Designing an antibody Fv against MalR

The target is the putative regulatory protein MalR from Fusobacterium mortiferum: MIDLERKNKYKCSIEYTLSFMGGKWKPIILWHLGTEGIHRYGELKRKLDGITHKMLAQQLKELADDNLIIRKEYPQVPPKVEYSITEKGMGLMEILNLMHKWGQEN

The starting Fv, with its heavy and light chains each numbered sequentially: VH: QVQLVQSGAEVKKPGASVKVSCKASGYSFTFYGIHWVRQAPGQGLEWMGYIIFGEEEKNYHQNFKDRVTMTRDTSISTAYMELSRLRSDDTAVYYCARISVDAGVGWVFDPWGQGTTVTVSS VL: DIVMSQSPSSLSASVGDRVTITCKSSQSVYDEDDDIDLLAWYQQKPGKSPKLLIYWASYLESGVPDRFSGSGSGTDFTLTISSLQPEDFATYYCQQSRSGVTFGQGTKLEIK

In silico complex, binder last:
């Protein structure tokens, strides 16, 4: 379902797309979840060199709010939270694959 | 804008049950568990347990395990805590709380409901 | 249960003072898998629900003034208010979630 109100806030479709997945960290988070599957919070933290706990938590919240990832809690001690990509988030993987390919060739 | 609104005060006799409701708004209700915490008059905070949404998963503190039931109704974004076989020392304010979205992991509570006073007296 | 012991139980202070409240757990609240201390601090005013101040021992919750800070690790934690304001007179609780949830007994901060 396209959110026309949100989409109409942007002159350019690229800007609209970046409102979902732009910045340093969101594309990288989506890449790991889309290519490597479900991750525990700490697994993501360890894979994202230089990210702070505060930044990671905020990025994950924003991605979940945009329905690009799912946050799942587990009833265990200590608490465990895992993140996985949604169908909507998987829709961005073709773009991320092209970014990956460009990065490999340049 | 995120809110947890609880049902009103209750007065009960020993042996009765009480069911407190907690209506959530302003967020994706099924992504974040609801915890229940109580506070006896003049005393500190006591965790009772929690419920996650989607698959019915619950975790009750041992002190309440035999008397507490936590449920939810996702169609109206509402969690419930029922405490049975009430005693006078169950007199307390009962809070629901959501885990914080600012913490990526851990049971850290934000926001809290406004509290529901339950008085148990003979 | 992990026992959370706060010190002091009550404290009188004046506006502008630096205030320190400590919290000690009977077991470590550090989670190696996620590399965080599962320790939070709350403020509660009479007749009101608790409000989150600090999570993961030292991270300031959004909207909380930066005069509040948390420090410590493992079993020993500190909440500091660098310059006390009139609205800071309240009861403060620490809370762990490493093994279930337990709260400290509270520290009542009163105006002198």
């Amino acid at each position: 379902m396209i959110d026309l109100e949100r989409k109409n806030k942007y002159k350019c479709s690229i800007e609209y797309t970046l409102s979902f997945m732009g910045g340093k960290w969101k594309p990288i988070i989506l890449w790991h979840l889309g290519t490597e599957g479900i991750h525990r919070y700490g697994e993501l933290k360890r894979k994202l060199d230089g990210i702070t706990h505060k930044m990671l938590a905020q990025q994950l919240k924003e991605l979940a709010d945009d329905n690009l990832i799912i946050r799942k809690e587990y009833p265990q001690v200590p608490p465990k939270v895992e993140y996985s990509i949604t169908e909507k988030g998987m829709g961005l993987m073709e773009i991320l694959n092209l970014m990956h390919k460009w990065g490999q060739e340049n | 804008q995120v809110q947890l609104v609880q049902s009103g005060a209750e007065v009960k006799k020993p042996g009765a049950s009480v069911k407190v409701s907690c209506k959530a708004s302003g967020y994706s209700f099924t992504f974040y568990g609801i915890h229940w915490v109580r506070q006896a008059p003049g005393q500190g905070l006591e965790w009772m347990g929690y419920i996650i949404f989607g698959e019915e998963e619950k975790n009750y503190h041992q002190n309440f395990k035999d008397r507490v039931t936590m449920t939810r109704d996702t169609s109206i974004s509402t969690a419930y805590m029922e405490l049975s076989r009430l005693r006078s020392d169950d007199t307390a304010v009962y809070y629901c709380a959501r885990i914080s979205v600012d913490a990526g992991v851990g049971w850290v509570f934000d926001p809290w409901g406004q509290g529901t006073t339950v008085t148990v007296s003979s | 249960d992990i026992v959370m012991s706060q010190s002091p139980s009550s404290l009188s202070a004046s506006v502008g003072d630096r205030v320190t409240i400590t919290c000690k757990s009977s077991q470590s609240v550090y989670d190696e898998d996620d590399d965080i201390d599962l320790l939070a601090w709350y403020q509660q005013k009479p007749g009101k629900s608790p409000k989150l101040l600090i999570y993961w021992a030292s991270y300031l919750e959004s909207g909380v003034p930066d005069r509040f800070s948390g420090s410590g690790s493992g079993t020993d934690f500190t909440l500091t208010i660098s310059s006390l304001q009139p609205e800071d007179f309240a009861t403060y609780y620490c809370q762990q979630s490493r093994s279930g949830v337990t709260f400290g007994q509270g520290t009542k901060l009163e105006i002198k």

Every structure and every effect on binding here is a computed prediction, not a measurement.

Heavy-chain Ile99 grazes the target's Arg71 and Glu73. Does I99P make the association less stable? No, predicted stability is about the same, and the starting design remains the parent, the best design so far. Proline grazes only Glu73, while heavy-chain Phe31 and Gly104 gain contacts with Arg71 to no evident benefit.

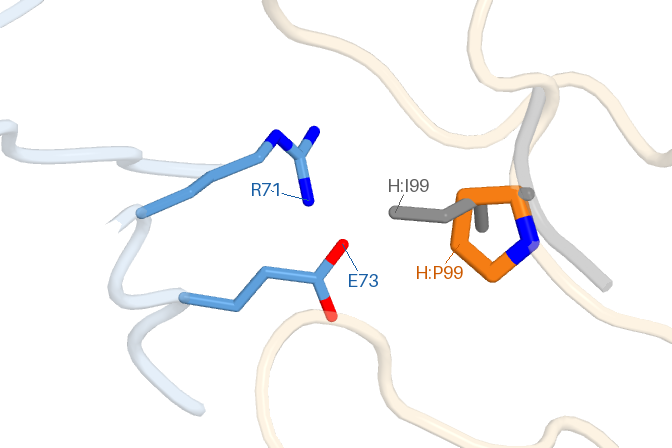
Heavy-chain I99P, with the old side chain gray, the new one orange, and target Arg71 and Glu73 blue. Dashes in these pictures mark polar contacts in a single prediction; the text follows the consensus of the predictions, so the two can differ.

Heavy-chain Tyr50 rests on target Pro75, and heavy-chain Asp102 just reaches target Ala57. How would Y50F with D102Q change the interaction? It likely wouldn't, by the prediction, so the parent stays. Both contacts persist, suggesting that the ring at position 50 serves without its hydroxyl.

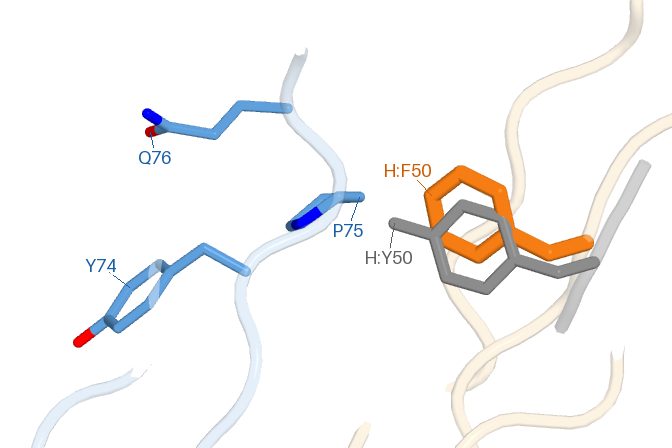
Heavy-chain Y50F with target Tyr74, Pro75 and Gln76.

Heavy-chain Ile52 lies against target Glu73 and Tyr74, while light-chain Tyr55, in the framework, has no consistent target contact. If only improved binders are worth making, does heavy-chain I52R with light-chain Y55E qualify? It doesn't; predicted binding goes down, and the candidate is dropped. Its placement on the target is too uncertain for contacts to explain the loss, and neither swap can be blamed alone.

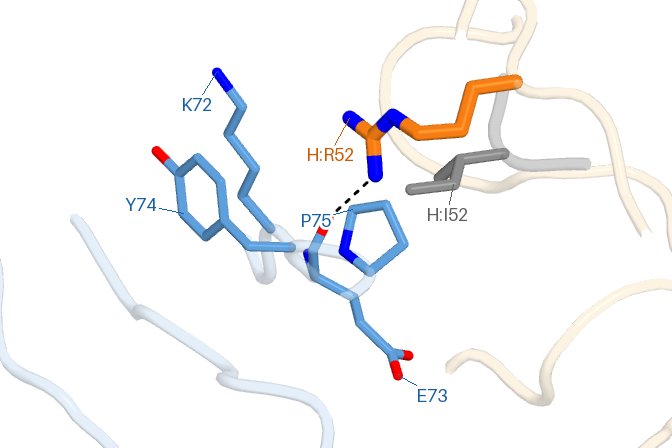
Heavy-chain I52R with target Lys72, Glu73, Tyr74 and Pro75.

Heavy-chain Gly104, in CDR-H3, hydrogen-bonds through its backbone to target Tyr83. What happens to affinity when G104A is introduced? Predicted affinity rises, and this candidate becomes the parent. Alanine keeps that bond, adds a backbone bond to target Arg71, and nestles against target Tyr41 and Ala57. Its methyl group probably fills a small gap, and replacing flexible glycine may also steady the loop.

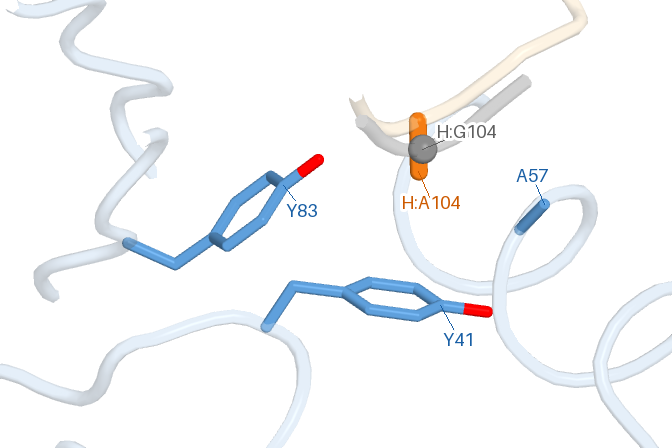
Heavy-chain G104A with target Tyr41, Ala57 and Tyr83.

Light-chain Gly100, in CDR-L3, brushes target Val77. Does G100S destabilize the complex? No, modelled stability is about the same, and the parent is kept. Serine likewise only brushes Val77. Heavy-chain Tyr50 gains hydrogen bonds to the target backbone while heavy-chain Tyr32 and Ile52 lose some packing, shifts that may offset each other.

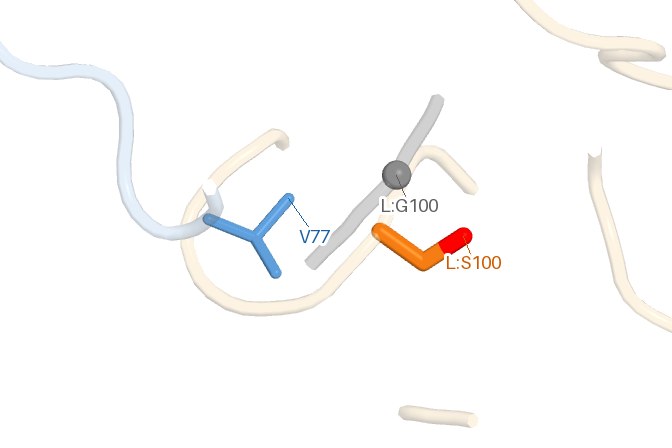
Light-chain G100S with target Val77.

Heavy-chain Trp107, in CDR-H3, sits against target Pro79. How would W107Y alter the interaction? It is expected to make little difference, so tryptophan stays. Tyrosine also covers Pro79, which suggests that either aromatic face suits the proline ring.

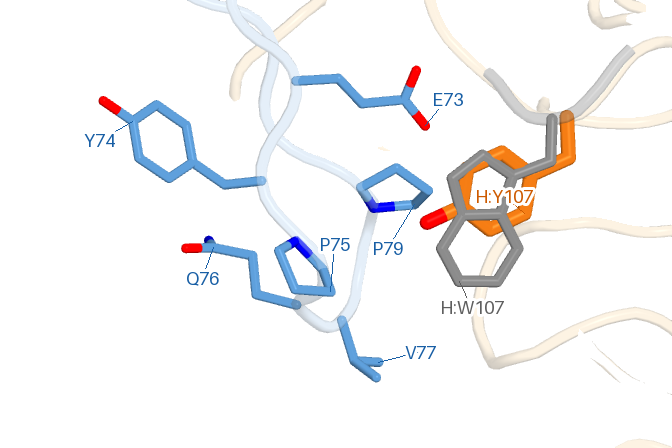
Heavy-chain W107Y with target Glu73 through Val77, and Pro79.

Light-chain Ile36, in CDR-L1, leans on target His53. Does I36L qualify as an improvement? It doesn't; computed binding is flat, and the parent stands. Leucine, equally large and similarly hydrophobic, meets the same histidine.

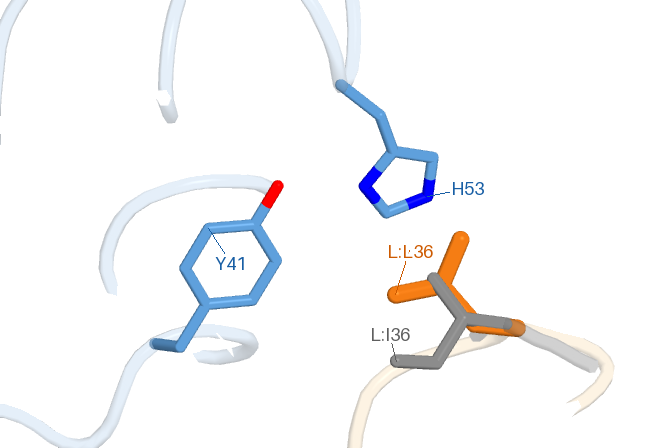
Light-chain I36L with target Tyr41 and His53.

Heavy-chain Ile52 lies along target Glu73, Tyr74 and Pro75. Light-chain Asp34 forms a salt bridge with target Arg40, touches Tyr41 and hydrogen-bonds to the Gly42 backbone. What happens to affinity with heavy-chain I52F and light-chain D34N? Predicted affinity holds steady, and the pair is set aside. Phenylalanine shifts to target Lys72 and Glu73. Neutral asparagine loses the salt bridge, keeps the other contacts and adds a backbone bond to target His53, while light-chain Asp33 gains a salt bridge with target Arg46. Gains and losses may roughly cancel.

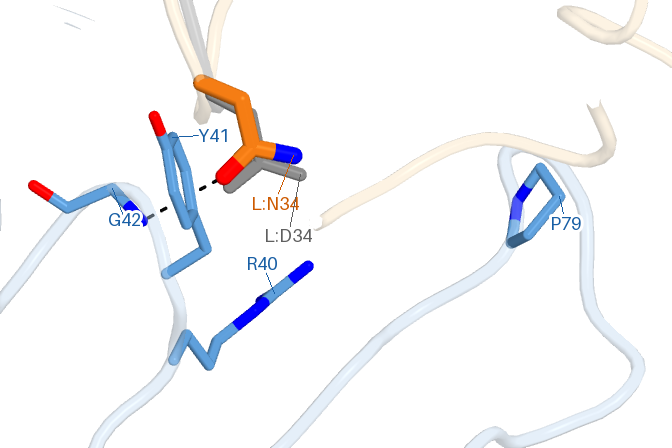
Light-chain D34N with target Arg40, Tyr41, Gly42 and Pro79.

Light-chain Ser99, in CDR-L3, makes glancing contact with target Val77. Does S99M make the association less stable? No, computed stability is much the same, and the parent remains. The longer methionine settles against Val77, but this added hydrophobic contact seems to bring no net benefit.

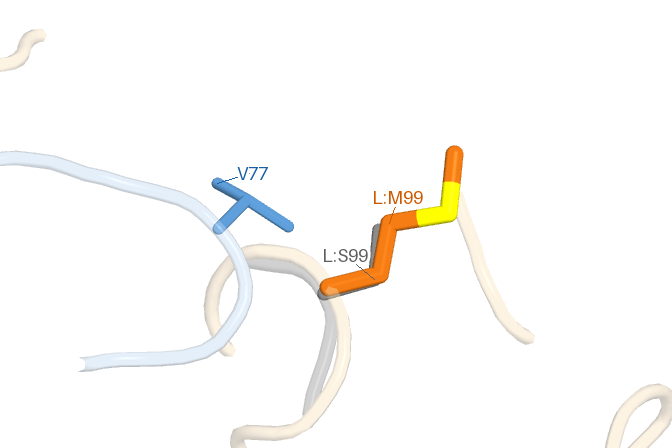
Light-chain S99M with target Val77.

Heavy-chain Val101, in CDR-H3, rests against target Lys61, and light-chain Asp34 still engages target Arg40, Tyr41 and Gly42. How would heavy-chain V101E with light-chain D34N change the interaction? The pair is predicted to strengthen it, and both swaps enter the parent. Glutamate keeps the packing and adds a salt bridge with Lys61, though it lies near the like charge of target Asp65. Asparagine again trades the Arg40 bridge for a backbone bond to target His53. The new charge pair is a plausible source of the gain, but neither swap is tested alone.

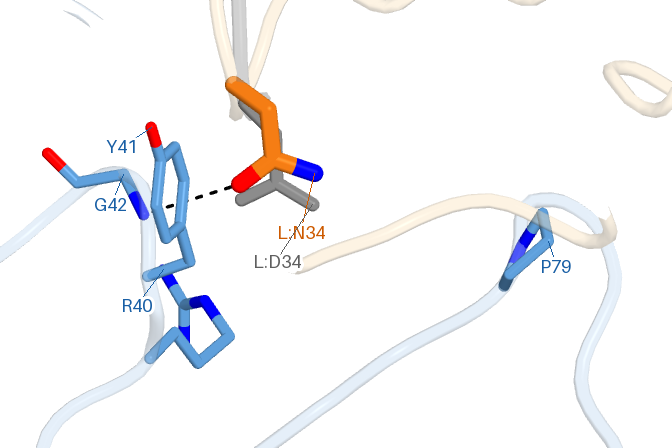
Light-chain D34N with target Arg40, Tyr41, Gly42 and Pro79.

In this parent, heavy-chain Trp107 still covers target Pro79. Does W107Y earn a place here? It doesn't; predicted binding is flat, and tryptophan is retained. Tyrosine again preserves the proline contact, supporting the idea that the smaller ring is sufficient.

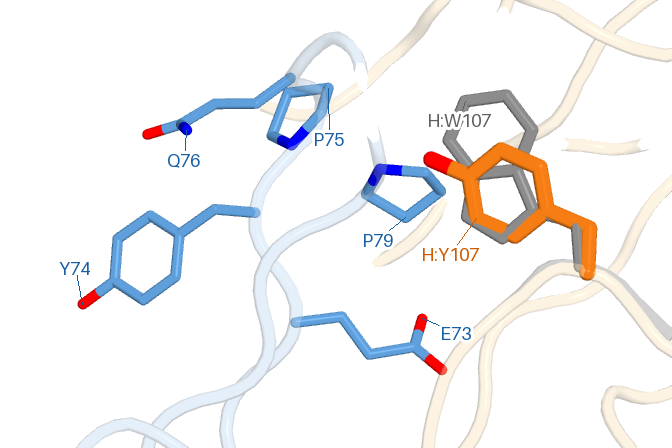
Heavy-chain W107Y with target Glu73 through Gln76, and Pro79.

Heavy-chain Ala104 touches target Tyr41 and Ala57, with its backbone bonded to target Arg71. What happens to affinity when A104E is introduced? Predicted affinity falls, so alanine stays. Glutamate keeps those contacts, adds a salt bridge with Arg71, and both touches and hydrogen-bonds to target Tyr83. However, neighbouring heavy-chain Val105 loses contact with target Val81. Fitting a larger, charged group into a snug site may cost more than the new bonds repay.

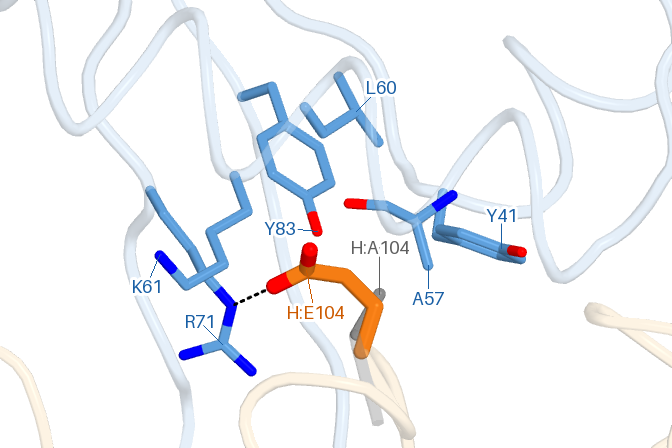
Heavy-chain A104E with target Tyr41, Ala57, Leu60, Lys61, Arg71 and Tyr83.

Light-chain Ile36 still leans on target His53. Does I36L make the current parent's association less stable? No, the modelled association becomes more stable, and this candidate is the new parent. Leucine meets the same histidine, so the contacts do not explain the gain. Since the swap was neutral earlier, its effect may depend on the swaps adopted since, perhaps D34N in the same loop.

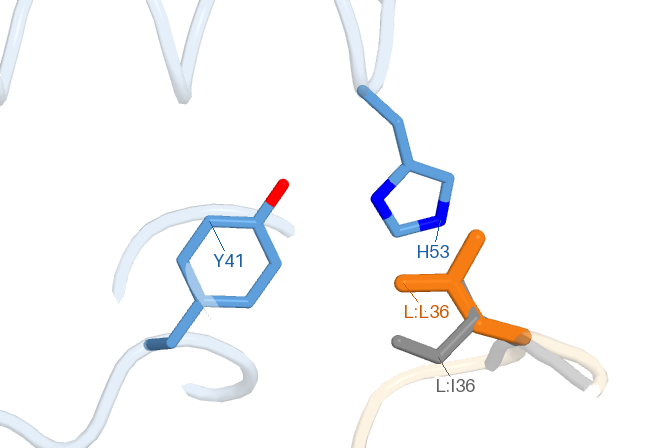
Light-chain I36L with target Tyr41 and His53.

Heavy-chain Glu55, in CDR-H2, only skims target Lys72. How would E55Y change the interaction? The prediction is that it likely wouldn't, and the parent is unchanged. Tyrosine lies against target Lys72 and Tyr74 and hydrogen-bonds to both. Losing a negative charge near the lysine may offset these additions.

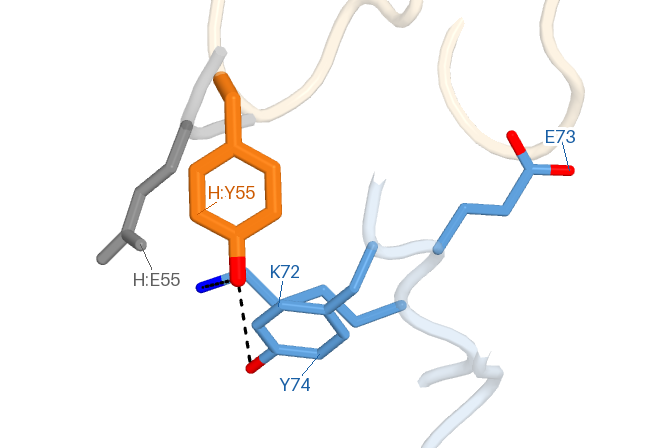
Heavy-chain E55Y, with the old binder laid onto the new pose, beside target Lys72, Glu73 and Tyr74.

Heavy-chain Ala104 remains against target Tyr41 and Ala57, bonded through its backbone to target Arg71. Does A104M qualify as an improvement? It doesn't; predicted binding drops sharply, and the candidate is discarded. Methionine keeps those contacts and reaches target Tyr83, but heavy-chain Val105 again leaves target Val81. Arg71 also loses its packing with heavy-chain Tyr32 and its bond to the heavy-chain Phe31 backbone. Because uncharged methionine fares poorly, as glutamate does, bulk is the likely shared problem.

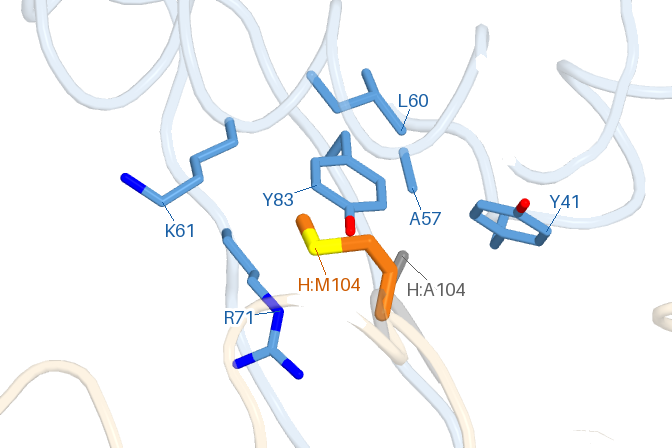
Heavy-chain A104M with target Tyr41, Ala57, Leu60, Lys61, Arg71 and Tyr83.

The best design overall carries heavy-chain V101E and G104A with light-chain D34N and I36L: VH: QVQLVQSGAEVKKPGASVKVSCKASGYSFTFYGIHWVRQAPGQGLEWMGYIIFGEEEKNYHQNFKDRVTMTRDTSISTAYMELSRLRSDDTAVYYCARISEDAAVGWVFDPWGQGTTVTVSS VL: DIVMSQSPSSLSASVGDRVTITCKSSQSVYDEDNDLDLLAWYQQKPGKSPKLLIYWASYLESGVPDRFSGSGSGTDFTLTISSLQPEDFATYYCQQSRSGVTFGQGTKLEIK

It is predicted to bind far better than the starting design, with moderate confidence in the modelled interface.

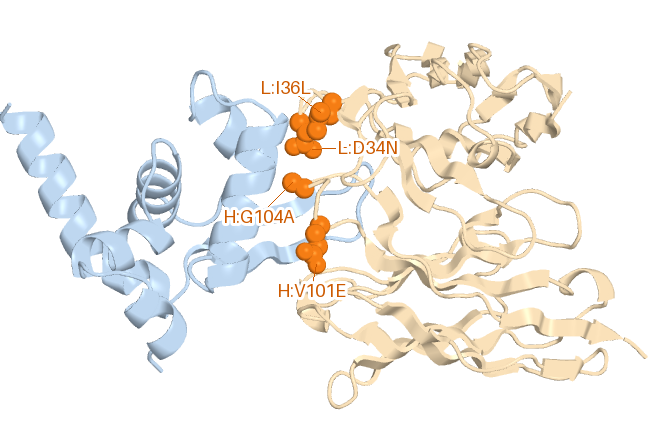
The whole final complex, with the target pale blue, the binder pale orange, and side chains that differ from the start as orange spheres.

Against MalR, the predictions favor a close-fitting CDR-H3. Heavy-chain position 104 does best with a small alanine against target Tyr41 and Ala57. Around it sit an acidic residue at 101 facing target Lys61, hydrophobic Val105 on target Tyr41 and Val81, and tryptophan or tyrosine at 107 over target Pro79. Heavy-chain Phe31, Tyr32, Gly33, Tyr50 and Ile52 line the target from Arg71 to Pro75 with backbone bonds and aromatic or aliphatic packing.

In the favored light chain, acidic Asp33 pairs with target Arg40 and Arg46, and Asn34, adopted together with heavy-chain Glu101, hydrogen-bonds to target Gly42 and His53. Light-chain Leu36, Trp56 and Tyr59 surround that histidine with hydrophobic and aromatic surface, while light-chain Asp31 and Arg98 rest on target Pro78.

The predictions argue against long side chains at heavy-chain 104, and against combining heavy-chain Arg52 with light-chain Glu55. Extra contacts from heavy-chain 55 or light-chain 99 bring no expected gain, so fit appears to matter more here than added contact.